Binder variants against a Rheinheimera DUF3019 protein

The target is a DUF3019 domain-containing protein from Rheinheimera.

Target sequence: MFFRYRLLLLAASLFWQPAQAEALLSASPSNCVTLQQGRECHAQIQTAWTISQPLTVCLYLDEQQLQCWHNTASAQWQWHFKDMQSRQLILWQMTDSEQKLHVLATARIEVSWVQSAHKKRLWRRF

Starting minibinder, the first reference: SMLEEIIDKLTIIHLKLMIRTMKLQARIKRLQKRARQIRREIKKNKNDPKKVKELKRELRRTHREIVRNFKENKRALKIQQKLKKILIKLLKQL

The two are predicted to dock like this:
């Protein structure tokens, strides 16, 4: 009986097209496992990113700037991760004055030691 | 019908997700405006190192909030797109 009004609401919602940024950021490996709790985890990370048009961008590990590219639409960059904690990779679009403008993409580097790396599997239930 | 009931429930969820993404995008815009204001204040207070240190701390907090809301918005949009595809498929069964 009320299905006509529901179809109008559904049609309106289906025509809604939110702004979509087509940016990709990946890190391989995205997990760093250490055998020694309390020591820094070391990994060689291959980072790759792609955006829809050339921009000035900088890759950050949390608050630390790692690398910047000027007028570039994609890149691959290898670097050494050394940290005791999981961190975020953030791809920022930058202004001409090297100030953060827009977040384009994020990724995460997980750090686990042997016991922590298996905790999730041990508590998993069906 | 059961099919119509499922469509109704998913439509409500879809609409709630639309509202959430609109709110998240508005919040991101407000946070970006705040970040610009803080950067202007840092420039005005460049000769006061204590004030600059506090303003940079606030700027870092503001940037963290932008990243948090960006991730939430992206997750909500992904769910919304999946739900849109399901709803279209179910409507074809009517």
């Amino acid at each position: 009986m009320f299905f006509r009004y529901r179809l109008l609401l559904l049609a309106a919602s289906l025509f809604w097209q939110p702004a979509q940024a087509e940016a990709l950021l990946s890190a391989s490996p995205s997990n760093c496992v250490t055998l020694q709790q309390g020591r820094e985890c070391h990994a060689q990370i291959q980072t790759a990113w792609t955006i829809s048009q050339p921009l000035t961008v900088c890759l950050y590990l949390d608050e630390q700037q790692l690398q910047c590219w000027h007028n570039t639409a994609s890149a691959q960059w290898q670097w050494h991760f050394k940290d005791m904690q999981s961190r975020q990779l953030i791809l920022w679009q930058m202004t001409d004055s090297e100030q953060k403008l827009h977040v384009l993409a994020t990724a995460r580097i997980e750090v686990s030691w042997v016991q922590s790396a298996h905790k999730k599997r041990l508590w998993r239930r069906f | 019908s059961m099919l119509e009931e499922i469509i109704d429930k998913l439509t409500i969820i879809h609409l709630k997700l639309m509202i959430r993404t609109m709110k998240l995008q508005a919040r991101i815009k407000r946070l970006q405006k705040r970040a610009r204001q803080i950067r202007r204040e840092i420039k005005k207070n460049k000769n006061d190192p204590k004030k600059v240190k506090e303003l940079k701390r606030e700027l870092r907090r503001t940037h963290r909030e932008i990243v948090r809301n960006f991730k939430e918005n992206k997750r909500a949009l992904k769910i919304q797109q999946k739900l849109k595809k399901i709803l279209i498929k179910l409507l074809k069964q009517l």

All structures and binding effects here are computed predictions, not measurements.

Relative to the reference, L91->G is predicted to make a far poorer binder. In the reference, L91 sits near the end of the binder's second helix, against target L10. With glycine there, the complex has no reliable modelled arrangement. Glycine removes the hydrophobic side chain and tends to loosen helices, and either effect could be responsible. L91 stays.

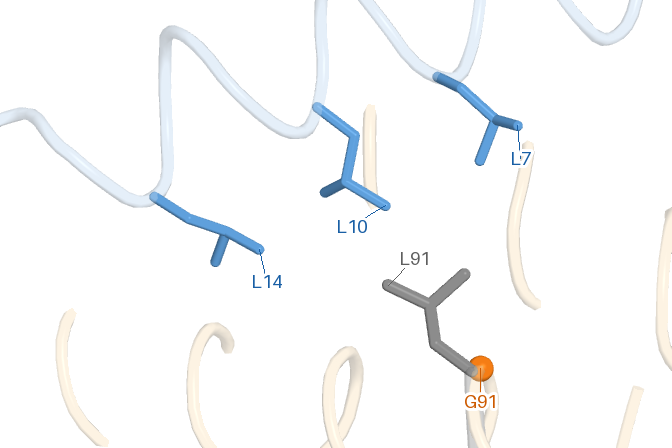
L91->G overlaid on the reference pose, with the old side chain in gray, the new residue in orange and target L7, L10 and L14 in blue. In every panel, a dashed line is a polar contact in that particular model; the text counts only contacts that most of the models share.

The predicted change in binding for T11->V is essentially none. Threonine and valine both rest against target L10 from the binder's first helix. They have similar branched shapes, so the hydroxyl probably adds little here. The reference keeps T11.

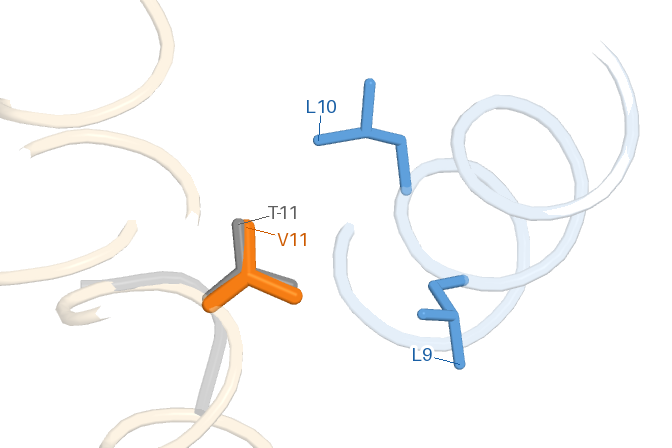
T11->V beside target L9 and L10.

V67->Y yields a binder expected to grip the target far less firmly than the reference. Binder V67, on the second helix, meets I90 on a target strand, whereas the variant cannot be placed with confidence. A tyrosine ring may be too large for the space that valine fills. The mutation is dropped.

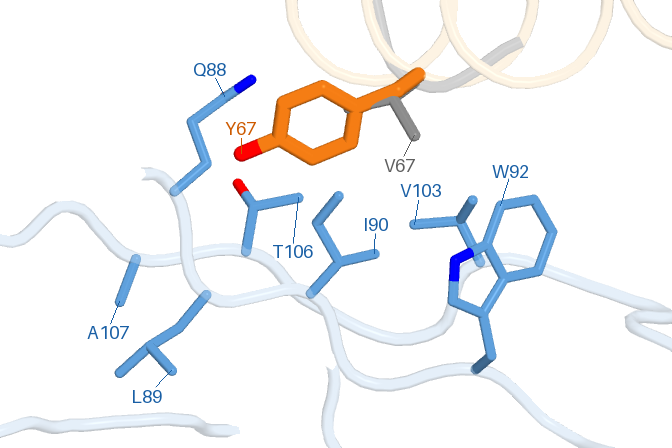
V67->Y overlaid on the reference pose, among target residues including Q88, I90, W92 and V103.

L87->W against the reference is a tie in modelled binding. Binder L87, on the second helix, only grazes target L10, and tryptophan finds no lasting contact. The extra bulk seems to offer nothing at this marginal position, and L87 is retained.

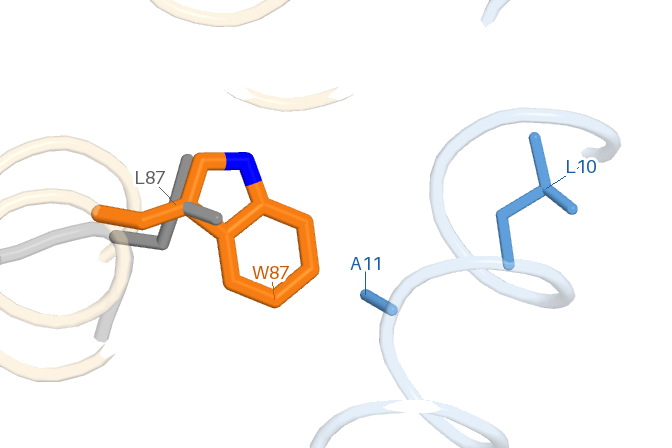
L87->W with target L10 and A11.

Modelling K84->L suggests much poorer binding. Lysine on the binder's second helix lies against target L14, but the leucine variant has no dependable placement. Leucine would ordinarily suit such a hydrophobic neighbour, so the contacts do not explain the loss. The reference is unchanged.

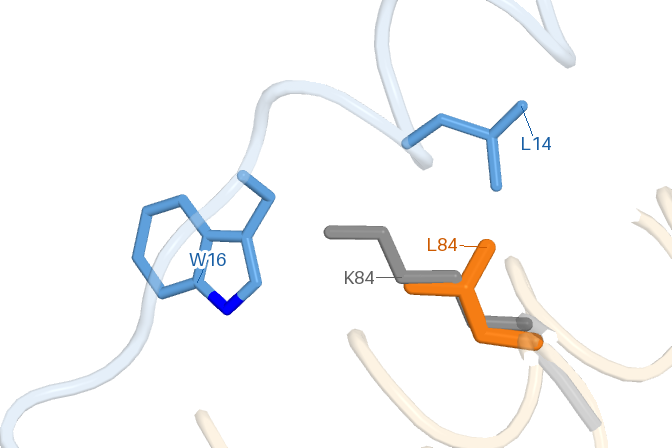
K84->L overlaid on the reference pose, with target L14 and W16.

With D8->W and K84->V together, predicted binding stays put. On the first helix, binder D8 forms a salt bridge with target R6. W8 instead lies against target R6 and L9, while binder E5 takes up a salt bridge to R6, possibly compensating. Binder V84 keeps the contact with target L14, so a positive charge at 84 is dispensable, at least in this pairing. Neither mutation is kept.

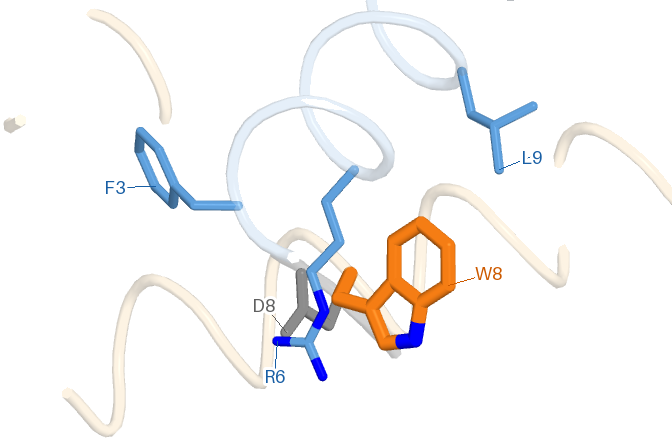
D8->W with target F3, R6 and L9.

Compared with the reference, V67->T makes a much weaker predicted binder. Valine's contact with target I90 gives way to an uncertain complex. Threonine is about the size of valine, so the likely problem is a hydroxyl in a hydrophobic contact. Together with the tyrosine variant, this suggests that position 67 needs to be both compact and nonpolar. V67 stays.

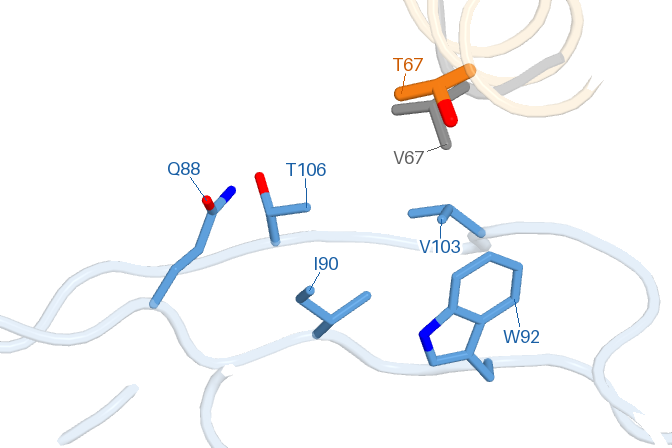
V67->T among target Q88, I90, W92, V103 and T106.

The computed change in binding for D8->I with H63->D is a large decrease. In the reference, binder D8 pairs with target R6, and binder H63 on the second helix leans on target W92 and K100. The variant gives no trustworthy structure of the complex. Either site could account for the loss, and this pair cannot separate them. Both mutations are discarded.

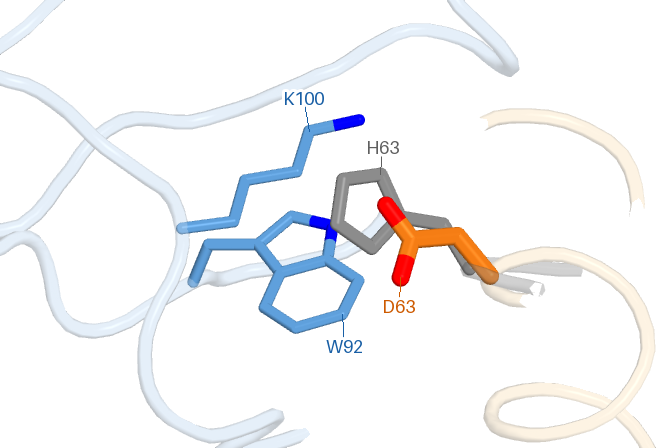
H63->D overlaid on the reference pose, with target W92 and K100.

H63->Y yields a binder predicted to hold the target about as firmly as the reference does. Tyrosine keeps histidine's contacts with target W92 and K100, and elsewhere binder I7 meets target F3. Either ring appears able to cover the tryptophan and the lysine's aliphatic stem. H63 is retained.

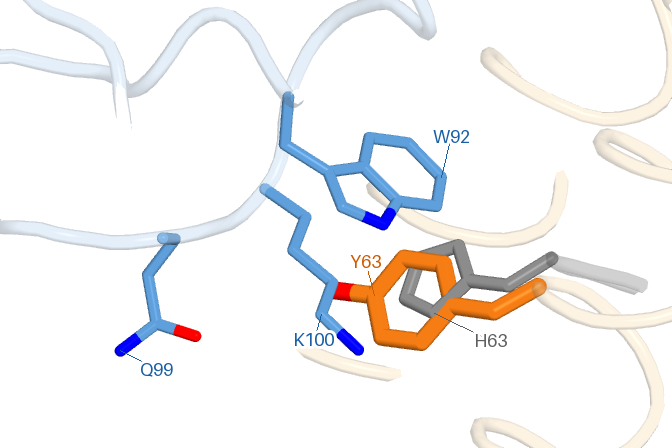
H63->Y with target W92, Q99 and K100.

R39->Q versus the reference gives the variant the advantage in predicted binding. Arginine on the binder's first helix touches target loop residue Q99 and hydrogen bonds to the backbone of target K100. Glutamine keeps the Q99 contact and hydrogen bonds to that residue instead. A shorter, neutral amide may fit this loop better, and it removes a positive charge near K100. This variant becomes the reference.

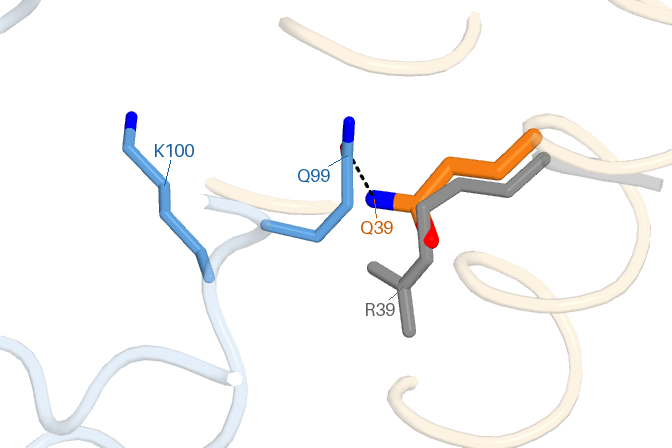
R39->Q with target Q99 and K100.

Evaluating F70->L suggests far weaker modelled binding. Binder F70, on the second helix, spreads across target strand residues V103, L104, A105 and T106. With leucine, no convincing bound arrangement emerges. Hydrophobicity alone seems insufficient, and the broad, flat ring is probably needed to cover this stretch. F70 stays.

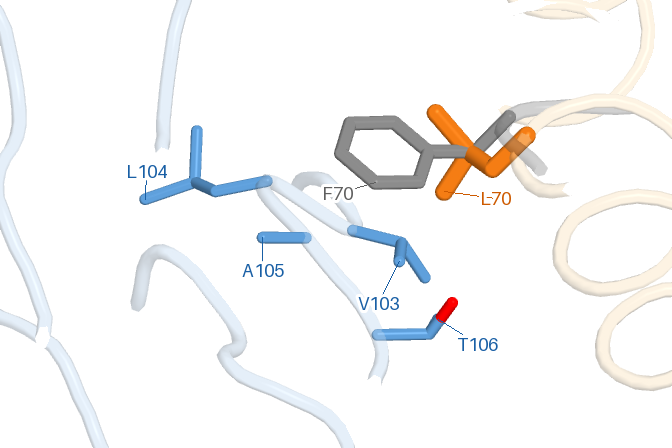
F70->L against target V103, L104, A105 and T106.

With H63->D alone, predicted binding goes down sharply. The ring that meets target W92 and K100 is gone, and the binder's placement becomes uncertain. Aspartate might have paired with the lysine, but the tolerance of tyrosine suggests that ring packing matters more. This mutation could explain the earlier loss alongside D8->I, whose own effect remains unknown. The reference keeps H63.

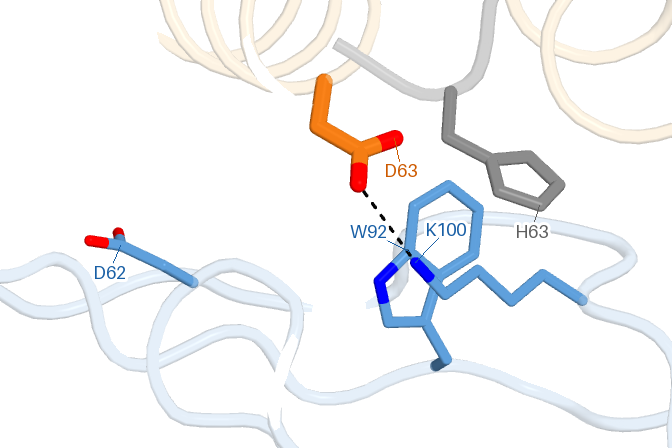
H63->D with target D62, W92 and K100.

Relative to the reference, I7->T with K84->R makes a roughly equivalent predicted binder. On the first helix, binder I7 contacts target F3, while T7 only brushes target L10. Binder K84 here both touches target L14 and hydrogen bonds to its backbone. Arginine does the same and also reaches target Q17. The mutations may each be neutral or may cancel, and neither is carried forward.

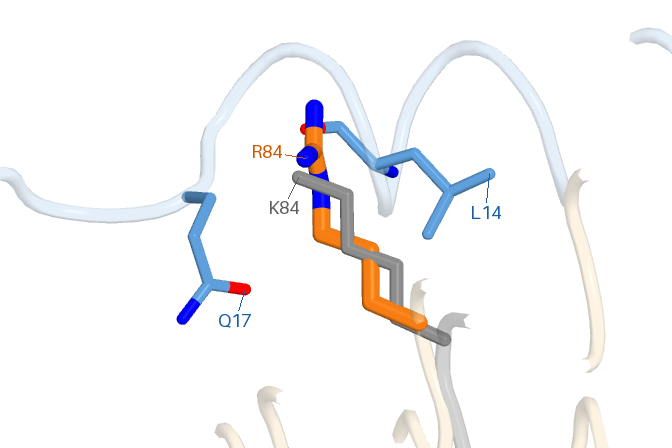
K84->R with target L14 and Q17.

The expected change in binding for K71->Y is a decrease. Binder K71, on the second helix, hydrogen bonds to target Q88 and lies against target T106, and tyrosine scarcely reaches either. Binder R60 also loses its packing and salt bridge with target E63. A flexible side chain with a donor at its tip seems to suit this polar patch better than a rigid ring. K71 stays.

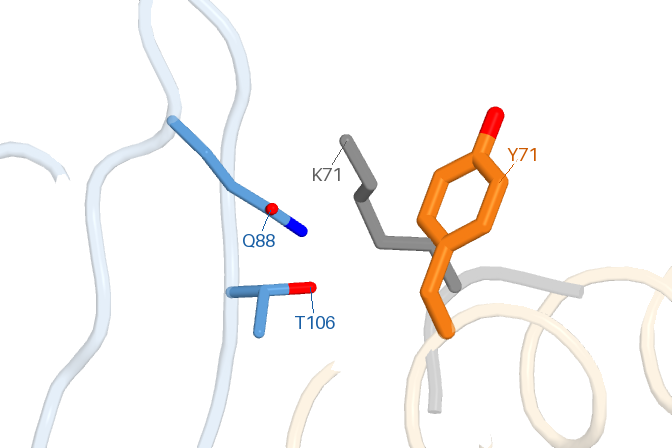
K71->Y with target Q88 and T106.

T21->S with Q80->W yields a binder predicted to grip more firmly than the reference. Neither T21 on the binder's first helix nor Q80 on its second holds a consistent contact in the current reference. In the variant, S21 meets target W16, and W80 lies against target W16 and P18. Binder H14 also gains a contact with target L14, and binder L77 with target W16. An indole ring against tryptophan and proline is a plausible source of the gain, but neither mutation is tested alone. Both enter the reference.

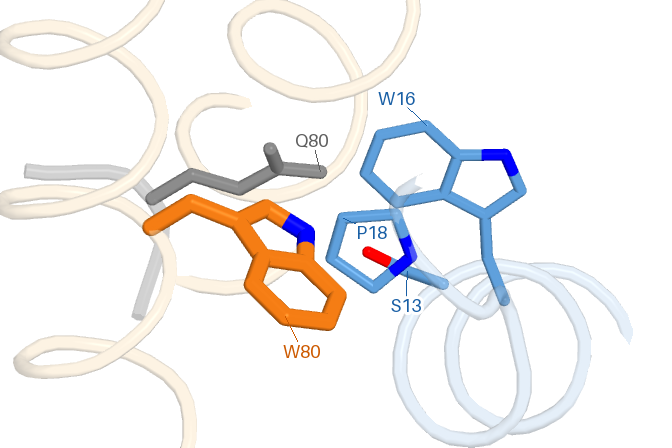
Q80->W with target S13, W16 and P18.

M22->L versus the reference comes out even in computed binding. Both side chains reach target W16 from the binder's first helix, suggesting that either medium-sized hydrophobic residue can support the ring. M22 is retained.

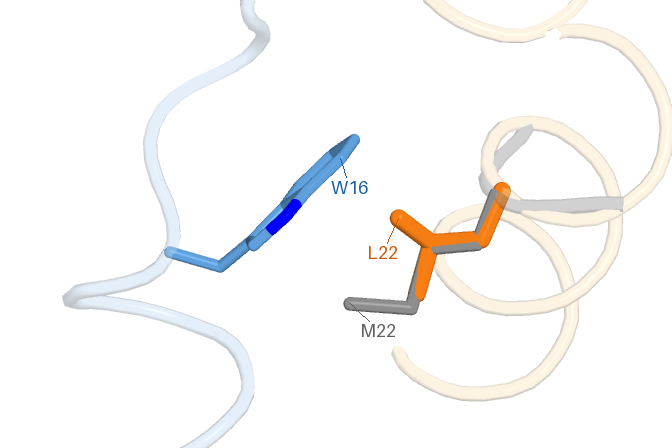
M22->L beside target W16.

Modelling M18->G points to poorer binding. Binder M18, on the first helix, presses against target W16, which glycine hardly touches. Binder L77 loses its W16 contact too. Removing the side chain probably loosens the hydrophobic cluster around that tryptophan and may destabilize the helix. The mutation is dropped.

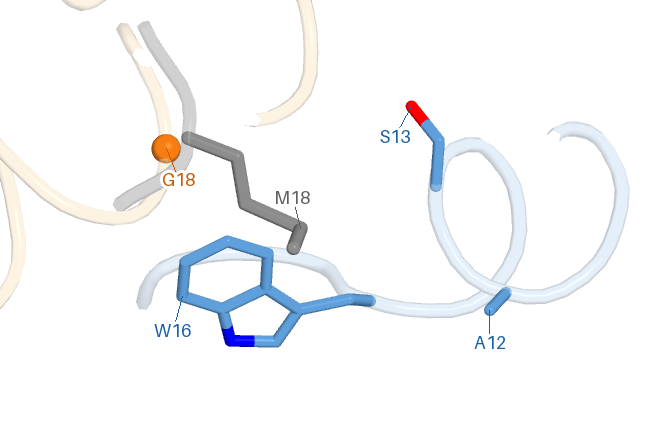
M18->G with target A12, S13 and W16.

With Q32->E, predicted binding goes up. Glutamine and glutamate both hydrogen bond from the binder's first helix to target H102, so the contacts alone do not explain the gain. A carboxylate may be the stronger acceptor, especially if the histidine is partly protonated. This variant becomes the reference.

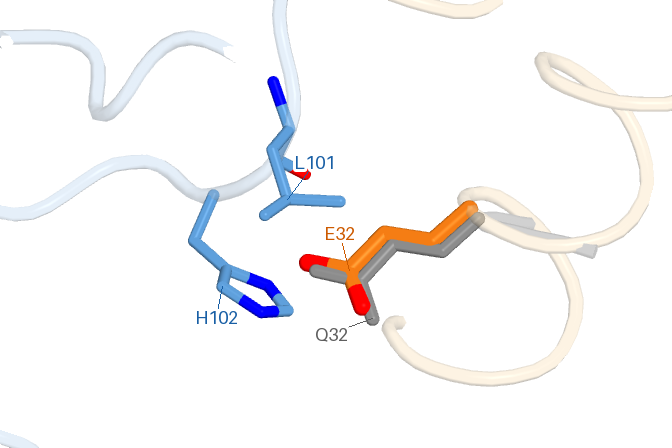
Q32->E with target L101 and H102.

The best design overall carries T21->S, Q32->E, R39->Q and Q80->W. It is predicted to bind far better than the starting design, and its interface is modelled with confidence.

Final sequence: SMLEEIIDKLTIIHLKLMIRSMKLQARIKRLEKRARQIQREIKKNKNDPKKVKELKRELRRTHREIVRNFKENKRALKIWQKLKKILIKLLKQL

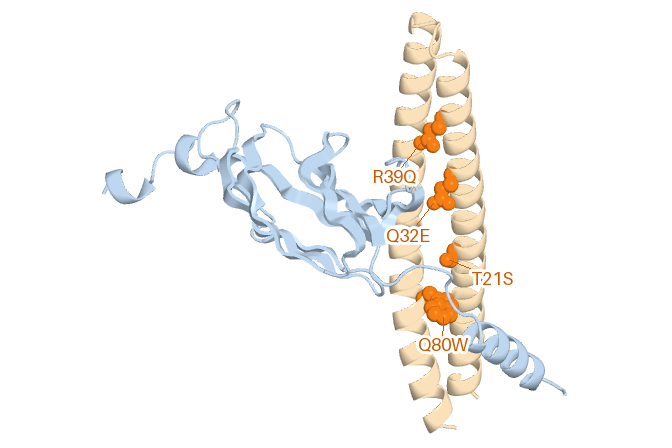
The whole final complex, with the target in pale blue, the binder in pale orange and the side chains that differ from the start as orange spheres.

The predictions favor a binder that fits closely against the target's strands. That means compact, nonpolar valine at binder position 67 against target I90, phenylalanine at 70 across target V103 to T106, and a histidine or tyrosine ring at 63 against target W92 and K100. Around this patch they favor hydrogen bonding side chains: glutamate at 32 for target H102, glutamine at 39 for target Q99 and lysine at 71 for target Q88.

Around target W16 and P18, they favor a hydrophobic cluster, with methionine at binder position 18, methionine or leucine at 22, and tryptophan at 80, tested only together with serine at 21. Along the target's helix, they favor leucine at 91 against target L10. Binder positions 11 and 87 tolerate the substitutions tried, and 84 accepts arginine or valine in the pairs tested.

The changes to avoid, by these predictions, are glycine at binder position 18 or 91, aspartate at 63, a bulky or polar residue at 67, leucine at 70 or 84, and tyrosine at 71.